# Design review: a nanobody against a TrmE N-terminal domain protein

The target is the GTP-binding protein TrmE N-terminal domain-containing protein from Bacteroidota.

Target sequence: MDRSTIAAVSTPPGVGALAVLRLSGDDAFAIADKIFKSPSHKKLSLQKPNTLHFGTINDGEKIIDEVIVSLFKAPHSYTGENSIEISCHGSVYIQQKILELLITSGARLAKTGRVYAKGRS

Starting nanobody, numbered sequentially rather than by an antibody scheme: EVQLVESGGGLVQPGGSLRLSCTTSTSNIRELYMGWYRQAPGKQRELVASIWRGGNIGYADSMKGRFTISRDNARNTVFLEMNNLTTEDTAVYYCNALVRDDDGDDEGYWGQGTQVTVSS

Predicted complex (target, then binder):
């Protein structure tokens, strides 16, 4: 019979919640590329659809969070537009800071609180 | 190449529980970024839970504390314990791992998925 001790309890769910920020529109990849960094300096705009990319969101040289970015390119995206989902840690500070960086990089805040890149209008 | 094999899906009644497993072909999975995603028919694949290289764990808000991700490094396995399931949890569940190479680039690997069906 397996009586192995259960490993140490991980971070409780509510504390470690993930947040998702969404960016959609013609400039979505270019805007994300302004704040996303990877060690090899990969450009999200050059990556294939339905791929995931690990990296950091940065305010200049300051790392805000480690993130996973999911890419959806037209026409295969849900909206038919290029779109990006940024999965980050769920703290209010991190979510707000990443949103601010997207907006200062060229996105605009949607009426529903989602972030949309300029274009398609 | 890293291979991922999901198991543990099946048919369950609402309110029931399942434990999904994702076994990797590589060892020392504490060095990987791994996650569970799901895709319901007609929907985009969505993040469910992830465990990060530094040990941080995150859940999509829609899971409302019903799901727990964990890992067993000795078995090269990541688990998703799902409780209080509803019909809205019906989907194919995929395991994903991002492996960082020596240059620091990521290579993403997906499993083939395991079906979870919640119906009365």
């Amino acid at each position: 019979m397996d009586r192995s001790t259960i490993a140490a309890v991980s971070t409780p769910p509510g504390v470690g919640a993930l947040a998702v920020l969404r960016l959609s529109g013609d400039d979505a990849f270019a805007i994300a590329d302004k704040i996303f960094k990877s060690p090899s300096h990969k450009k999200l705009s050059l990556q294939k659809p339905n791929t995931l990319h690990f990296g950091t969101i940065n305010d200049g040289e300051k790392i805000i969070d480690e993130v996973i970015v999911s890419l959806f390119k037209a026409p295969h995206s849900y909206t038919g537009e290029n779109s990006i989902e940024i999965s980050c840690h769920g703290s209010v500070y991190i979510q707000q800071k990443i949103l601010e960086l997207l907006i200062t990089s060229g996105a605009r805040l949607a009426k529903t609180g989602r972030v949309y890149a300029k274009g398609r209008s | 190449e890293v291979q991922l094999v999901e198991s543990g899906g099946g048919l369950v009644q609402p309110g029931g529980s399942l434990r999904l497993s994702c076994t990797t072909s590589t060892s020392n999975i504490r060095e990987l970024y791994m996650g569970w995603y799901r895709q319901a028919p007609g929907k985009q694949r969505e993040l469910v839970a992830s465990i990060w290289r530094g040990g941080n764990i995150g859940y999509a808000d829609s899971m409302k504390g019903r799901f727990t991700i964990s890992r067993d490094n000795a078995r090269n396995t990541v688990f998703l314990e799902m409780n209080n399931l509803t019909t809205e949890d019906t989907a194919v569940y995929y395991c994903n791992a991002l492996v960082r190479d020596d240059d620091g680039d990521d290579e993403g690997y997906w499993g083939q998925g395991t079906q979870v069906t919640v119906s009365s």

All structures and binding effects here are computed, not measured.

## Round 1

Mutating binder Tyr33 to Arg, Leu98 to Tyr, Arg100 to Asp and Asp105 to Asn is predicted to be strongly unfavorable for binding. In the starting design, the first template, CDR3 residue Leu98 rests against target Leu52 and Phe54, while Asp105 hydrogen-bonds to target Ser40. Arg100 only grazes target Phe54, and Tyr33 in CDR1 makes no lasting contact. The variant cannot be placed reliably, so crowding at position 98 and the lost charge at 105 are only candidate causes.

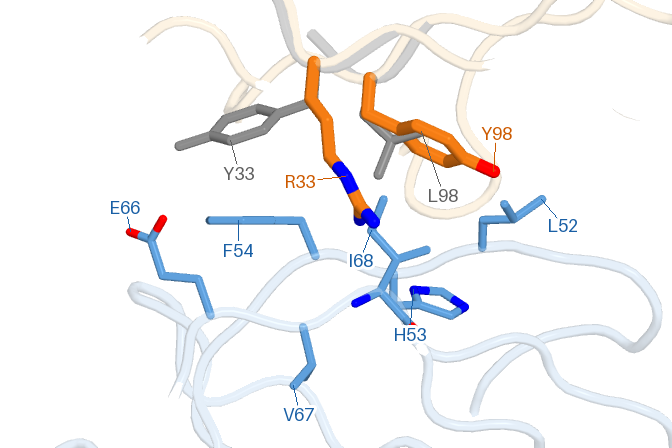
Leu98 to Tyr and Tyr33 to Arg overlaid on the template's pose, with old side chains gray, new ones orange, and target residues including Leu52, Phe54 and Ile68 blue. These views use one predicted model apiece and draw its polar contacts as dashes; the discussion ignores those that don't recur across predictions.

## Round 2

For Trp52 to Met with Asp103 to Ile, the predicted call is weakened binding relative to the template. Trp52 in CDR2 spreads its ring across target Leu18, Phe54, Glu66, Val67 and Ile68, whereas Asp103 in CDR3 merely brushes target Pro39 and Ser40. No dependable pose emerges, but flexible methionine may be a poor substitute for a flat ring on this largely hydrophobic patch.

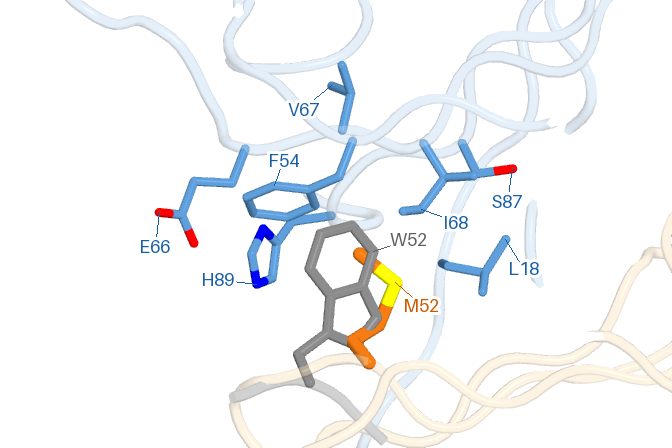
Trp52 to Met, near target Leu18, Phe54 and Ile68.

## Round 3

With Arg53 to Phe and Gly104 to Leu, the predicted binding outlook is likely neutral. In CDR2, Phe53 reaches target Phe54 where arginine had no stable partner, while position 104 in CDR3 gives up a faint touch on target Pro39. Binder Trp52 picks up target Cys88, and binder Asp61 meets target Thr11 and Pro12, but binder Asp106 leaves target Phe54. Gains and losses may cancel, and neither mutation is kept.

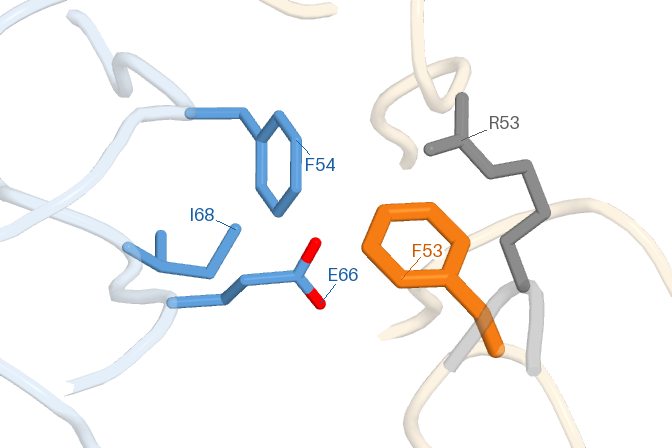
Arg53 to Phe, with target Phe54, Glu66 and Ile68.

## Round 4

Carrying Tyr33 to Val, Tyr59 to Leu, Asp105 to Leu and Asp106 to Glu, the binder is expected to attach much less firmly. In the template, Tyr59 in CDR2 shares a backbone hydrogen bond with target Gly16, and Asp106 leans on target Phe54. A leucine side chain cannot reproduce the hydrogen bonding of Asp105 to target Ser40. That is a plausible cost, though without a trustworthy pose it cannot be separated from the other changes.

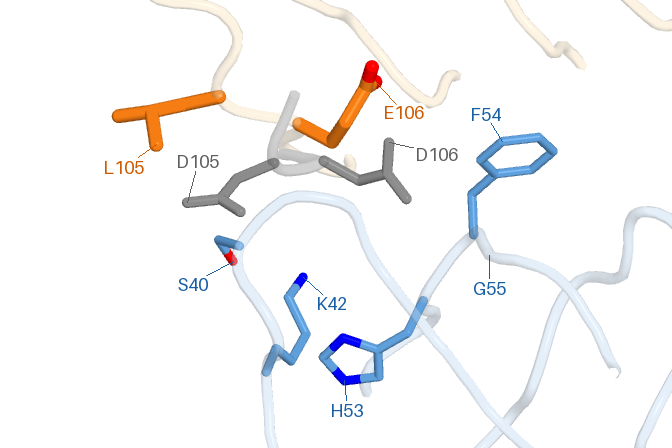
Asp106 to Glu and Asp105 to Leu overlaid on the template's pose, with target Ser40, Lys42 and Phe54.

## Round 5

The computed annotation for Asn56 to Ser with Glu107 to Val is strongly affinity-enhancing. Position 56 in CDR2 loses only a marginal contact with target His89. In CDR3, Glu107 had no consistent partner, whereas Val107 lies against target His53.

The pose shifts: binder Asp106 and Gly108 now form backbone hydrogen bonds with target Phe54 and Leu52, respectively, and binder Asp105 gains a salt bridge to target Lys42. Framework Gln44 loses its contact with target Phe72. Valine favors an extended backbone, so it may help CDR3 pair with the target strand, although its effect is not isolated. Both mutations enter the template.

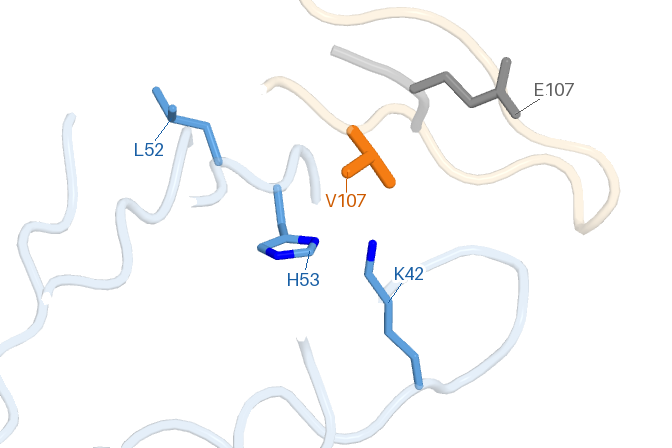
Glu107 to Val, with target Lys42, Leu52 and His53.

## Round 6

With Ile57 to Thr and Asn96 to Asp, predicted affinity is improved over the template. Thr57 in CDR2 lightly touches target Gly16, where isoleucine made no regular contact, and position 96 in CDR3 sits against target Leu52 before and after. The clearer change is at binder Tyr59, which gains backbone hydrogen bonds to target Gly16 and Leu18. The smaller threonine may let this stretch settle closer. Both mutations are carried forward.

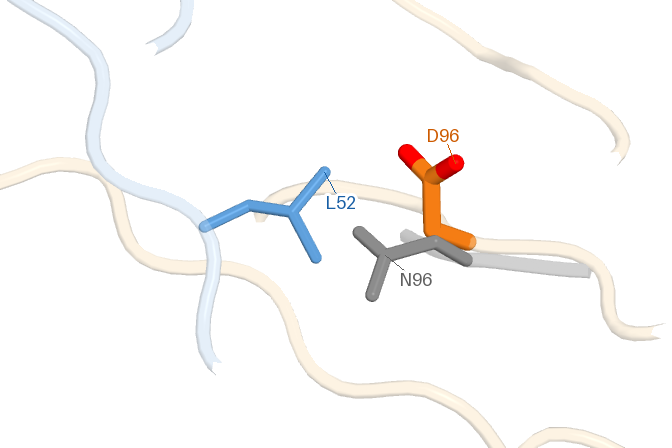
Asn96 to Asp, beside target Leu52.

## Round 7

Trp52 to Thr with Tyr59 to Asp is predicted to be highly unfavorable for binding. The template's Trp52 covers target Phe54, Val67, Ile68 and His89, and its Tyr59 pairs with the backbone of target Gly16 and Leu18. The variant finds no convincing placement. Replacing both rings with short polar groups probably removes hydrophobic surface and may unsettle the CDR2 backbone.

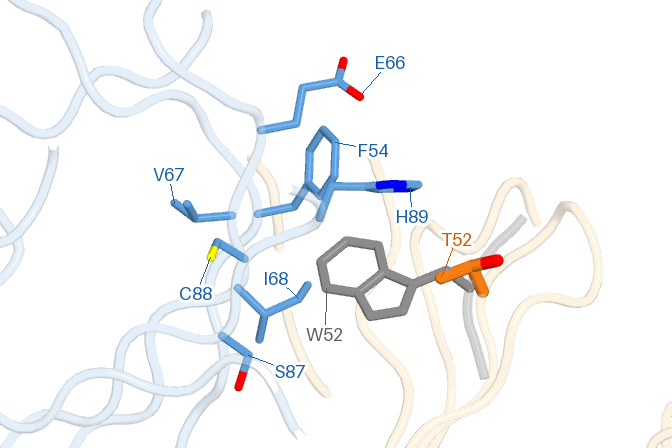
Trp52 to Thr overlaid on the template's pose, with target Phe54, Val67, Ile68 and His89.

## Round 8

For Leu32 to Ile with Trp52 to Tyr, the computed call is greatly weakened binding. Position 32 in CDR1 has no persistent target contact either way. Tyr52 only skims target Leu18 and His89 in place of tryptophan's broad packing, and binder Tyr59 loses its bond to target Gly16. An aromatic ring evidently does not guarantee a fit; the tyrosine hydroxyl may be awkward here, or Ile32 may act indirectly.

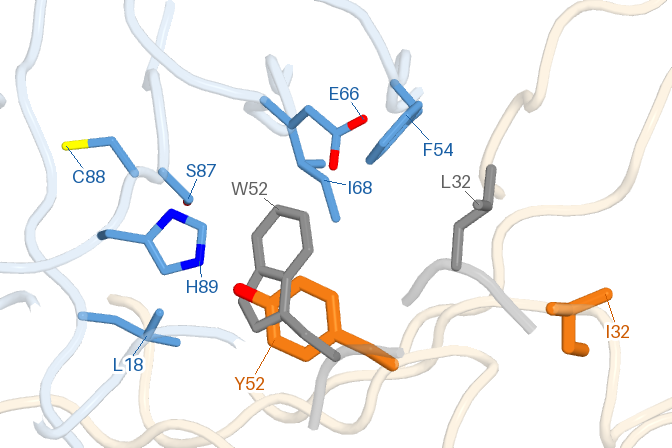
Trp52 to Tyr and Leu32 to Ile, with target Leu18, Phe54, Ile68 and His89.

## Round 9

With Asp105 to Glu and Asp106 to Ala, the modelled binding outlook is likely very negative. Binder Asp105 hydrogen-bonds to target Ser38 and Ser40 and forms the salt bridge with target Lys42, while Asp106 binds target Phe54 backbone to backbone. Glutamate keeps the charge but may be too long for this polar loop. The variant's pose is uncertain, and the alanine could also contribute.

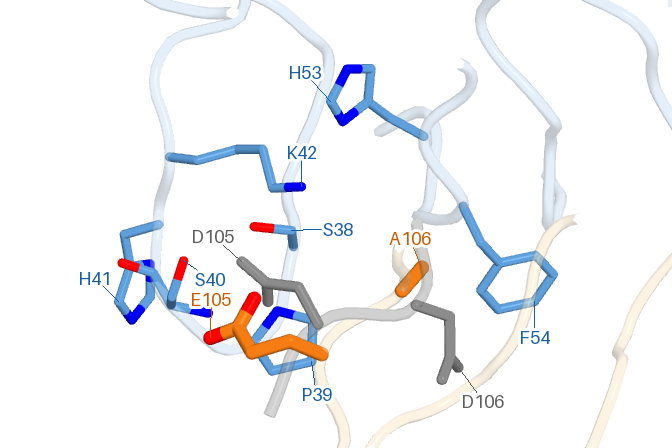
Asp105 to Glu and Asp106 to Ala overlaid on the template's pose, with target Ser38, Ser40, Lys42 and Phe54.

## Round 10

Carrying Leu98 to Val and Tyr109 to Val, the binder is predicted to hold the target far less firmly. Leu98 contacts target Phe54 and Ile68, but Val98 scarcely reaches the latter, and Val109 drops the tyrosine's contact with target Thr51. Binder Tyr59 also loses its bond to target Leu18, and framework Trp110 leaves target Asn50. Shortening these CDR3 side chains appears to loosen the wider interface.

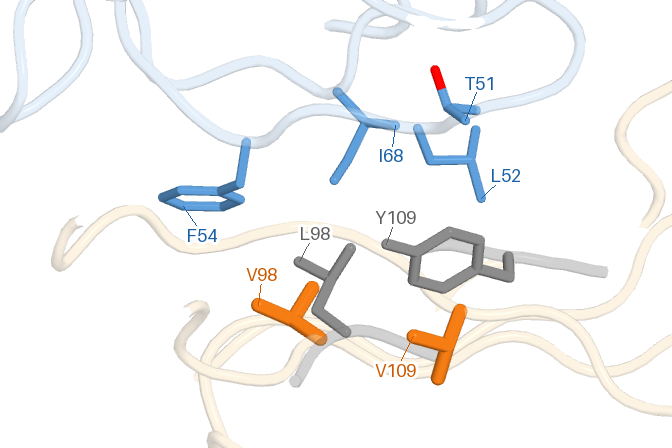
Leu98 to Val and Tyr109 to Val, with target Thr51, Leu52, Phe54 and Ile68.

## Round 11

The predicted annotation for Thr57 to Leu with Leu98 to Trp is sharply affinity-reducing. In the template, Thr57 just reaches target Gly16 and Leu98 fits against target Phe54 and Ile68. Tryptophan may overfill that space, and leucine returns hydrophobic bulk to position 57. There is no reliable model of the complex to distinguish these explanations.

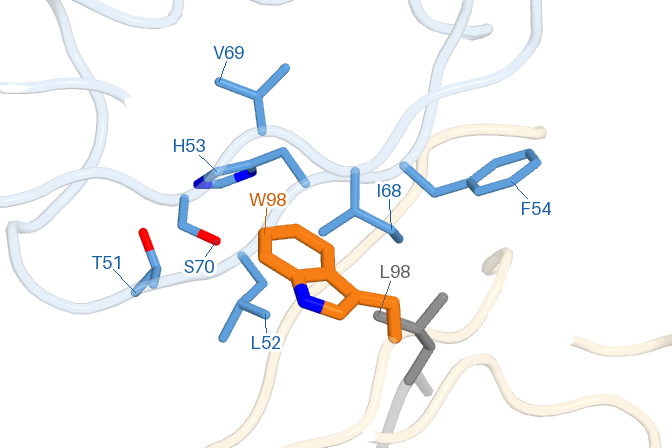
Leu98 to Trp overlaid on the template's pose, with target Leu52, Phe54 and Ile68.

## Round 12

With Leu32 to Asn and Gly58 to Leu, computed affinity is greatly diminished versus the template. Gly58 in CDR2 lies lightly along target Gly16, Ala17 and Leu18, whereas Leu58 packs against target Gly16, Leu18 and His89. Position 32 still has no stable partner. These contacts do not explain the loss, and they show that added packing need not improve a design.

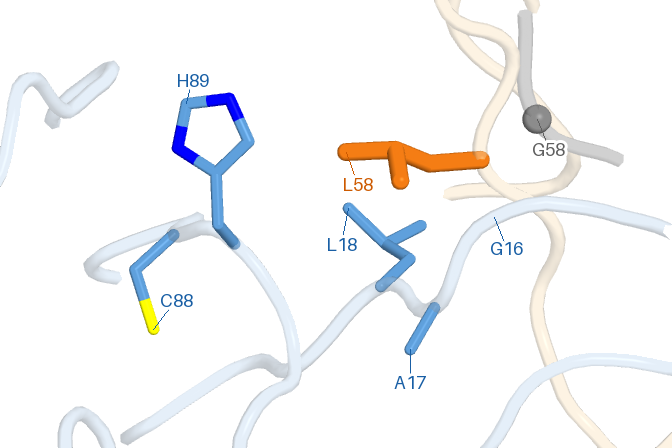
Gly58 to Leu, with target Gly16, Ala17, Leu18 and His89.

## Round 13

Combining Leu32 to Arg, Ser50 to Thr, Trp52 to Leu and Asp96 to Glu is predicted to be very unfavorable for binding. In the template, Leu32 makes no steady contact, Ser50 in CDR2 grazes target Leu18, and Asp96 rests on target Leu52. Losing the Trp52 ring from target Phe54 and Ile68 is one possible cause, but the variant has no well-defined pose and any of the mutations could matter.

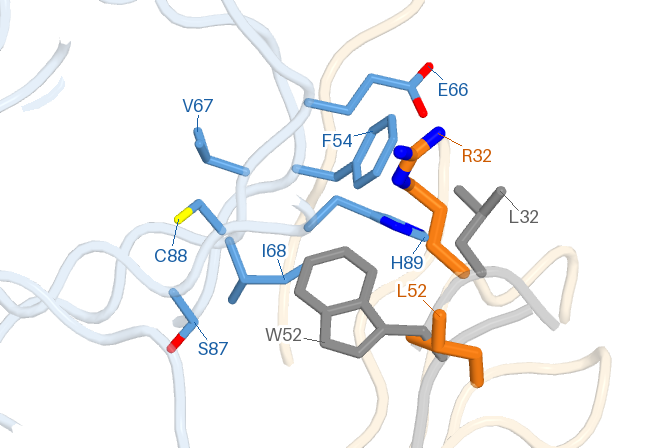
Trp52 to Leu and Leu32 to Arg overlaid on the template's pose, with target Phe54, Ile68 and His89.

## Round 14

For Ser50 to Thr with Gly108 to Pro, the predicted call is much weaker binding. Binder Gly108 shares a backbone hydrogen bond with target Leu52. Proline lacks an amide hydrogen and restricts the backbone, so it could disrupt this strand pairing. The variant cannot be positioned with confidence, and added bulk at position 50, beside target Leu18, may play a part.

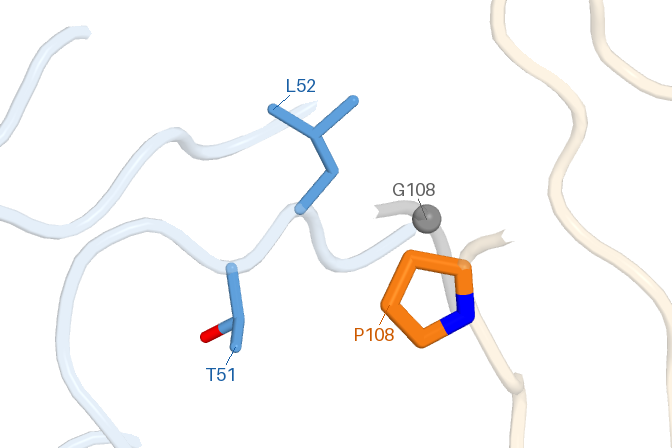
Gly108 to Pro, with target Thr51 and Leu52.

## Round 15

With Ile29 to Val, Tyr33 to Arg, Trp52 to Phe and Asp106 to Arg, the predicted binding outlook is likely positive. Position 29 in CDR1 remains without a regular contact, and Arg33 packs against target Ile68 as the template's tyrosine does. Phe52 trades tryptophan's contacts with target Phe54, Val67, Ile68 and His89 for target Leu18. Arg106 keeps the backbone bond to target Phe54 and adds packing against it.

A nonpolar ring and arginine's long aliphatic stem plausibly suit these hydrophobic partners, though no single mutation can take the credit. The result also suggests that Arg33 was not by itself the problem in round 1. All four mutations join the template.

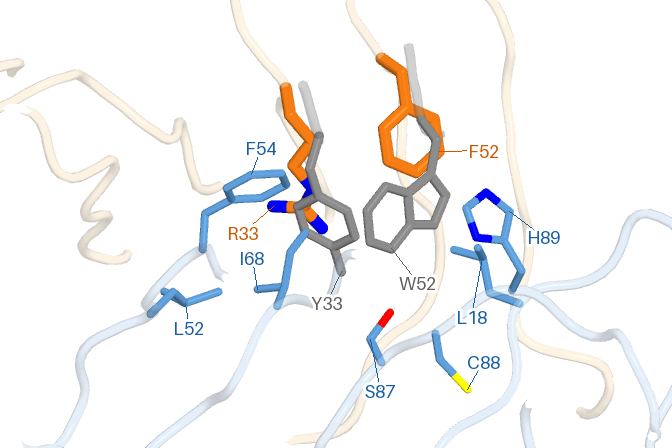
Trp52 to Phe and Tyr33 to Arg, with target Leu18, Phe54 and Ile68.

## Round 16

Carrying Tyr59 to Ile and Gly108 to Asp, the binder is expected to attach far less firmly. Both positions make backbone hydrogen bonds in the template, Tyr59 to target Leu18 and Gly108 to target Leu52. The replacements could in principle keep these bonds, yet no credible pose results. Their side chains may disturb the local shape that pairing requires, and the template stands.

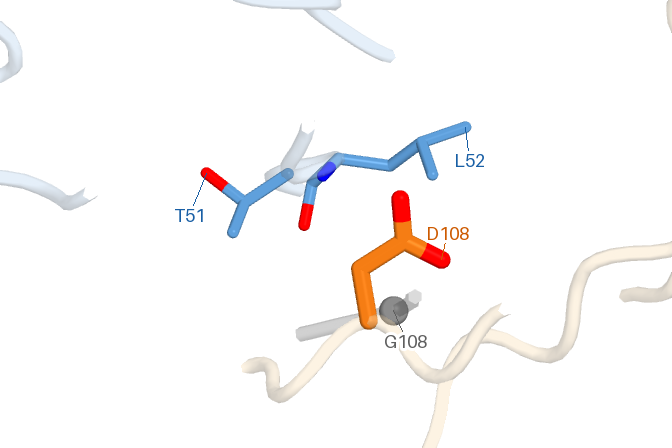
Gly108 to Asp overlaid on the template's pose, with target Thr51 and Leu52.

## The final design

The best design is the template from round 15, predicted to bind far better than the start. It carries Ile29 to Val, Tyr33 to Arg, Trp52 to Phe, Asn56 to Ser, Ile57 to Thr, Asn96 to Asp, Asp106 to Arg and Glu107 to Val, and its interface is modelled with confidence.

Final sequence: EVQLVESGGGLVQPGGSLRLSCTTSTSNVRELRMGWYRQAPGKQRELVASIFRGGSTGYADSMKGRFTISRDNARNTVFLEMNNLTTEDTAVYYCDALVRDDDGDRVGYWGQGTQVTVSS

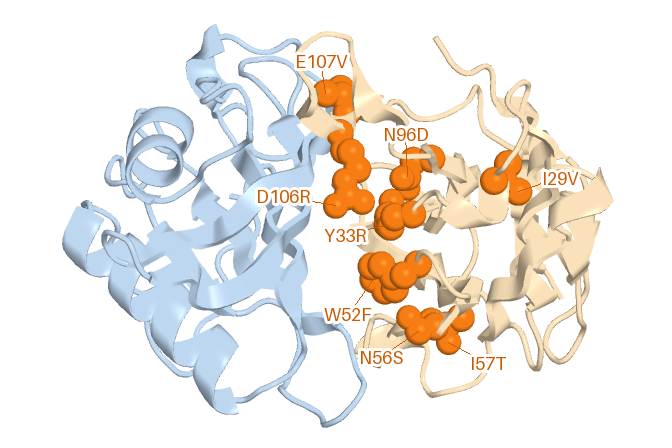
The whole final complex, with the target pale blue, the binder pale orange and side chains that differ from the start as orange spheres.

## What this target wants from a binder

The predictions favor backbone pairing along the target's strands. Binder Arg106 and Gly108 pair with target Phe54 and Leu52, while Val107 and Tyr109 cover target His53 and Thr51. Binder Tyr59 pairs with target Leu18. The favored pattern keeps tyrosine at 59, valine at 107 and glycine at 108.

They also favor well-sized nonpolar side chains on the hydrophobic face. Binder Leu98 meets target Leu52, Phe54 and Ile68, and position 52 does best with phenylalanine or tryptophan. The framework contributes too: Tyr37 and Trp110 lie on target Leu52, Leu47 on target Leu18 and Val20, and Gln44 and Arg45 on target Phe72. At the target's polar loop of Ser38, Ser40 and Lys42, the preferred partner is the short, acidic Asp105.

Predicted binding falls in designs with valine, tyrosine or tryptophan at binder position 98, with tyrosine or the nonaromatic residues tried at 52, or with replacements for Leu32, Tyr59, Asp105 or Gly108. These are the changes to avoid first, bearing in mind that each was tested only alongside other mutations.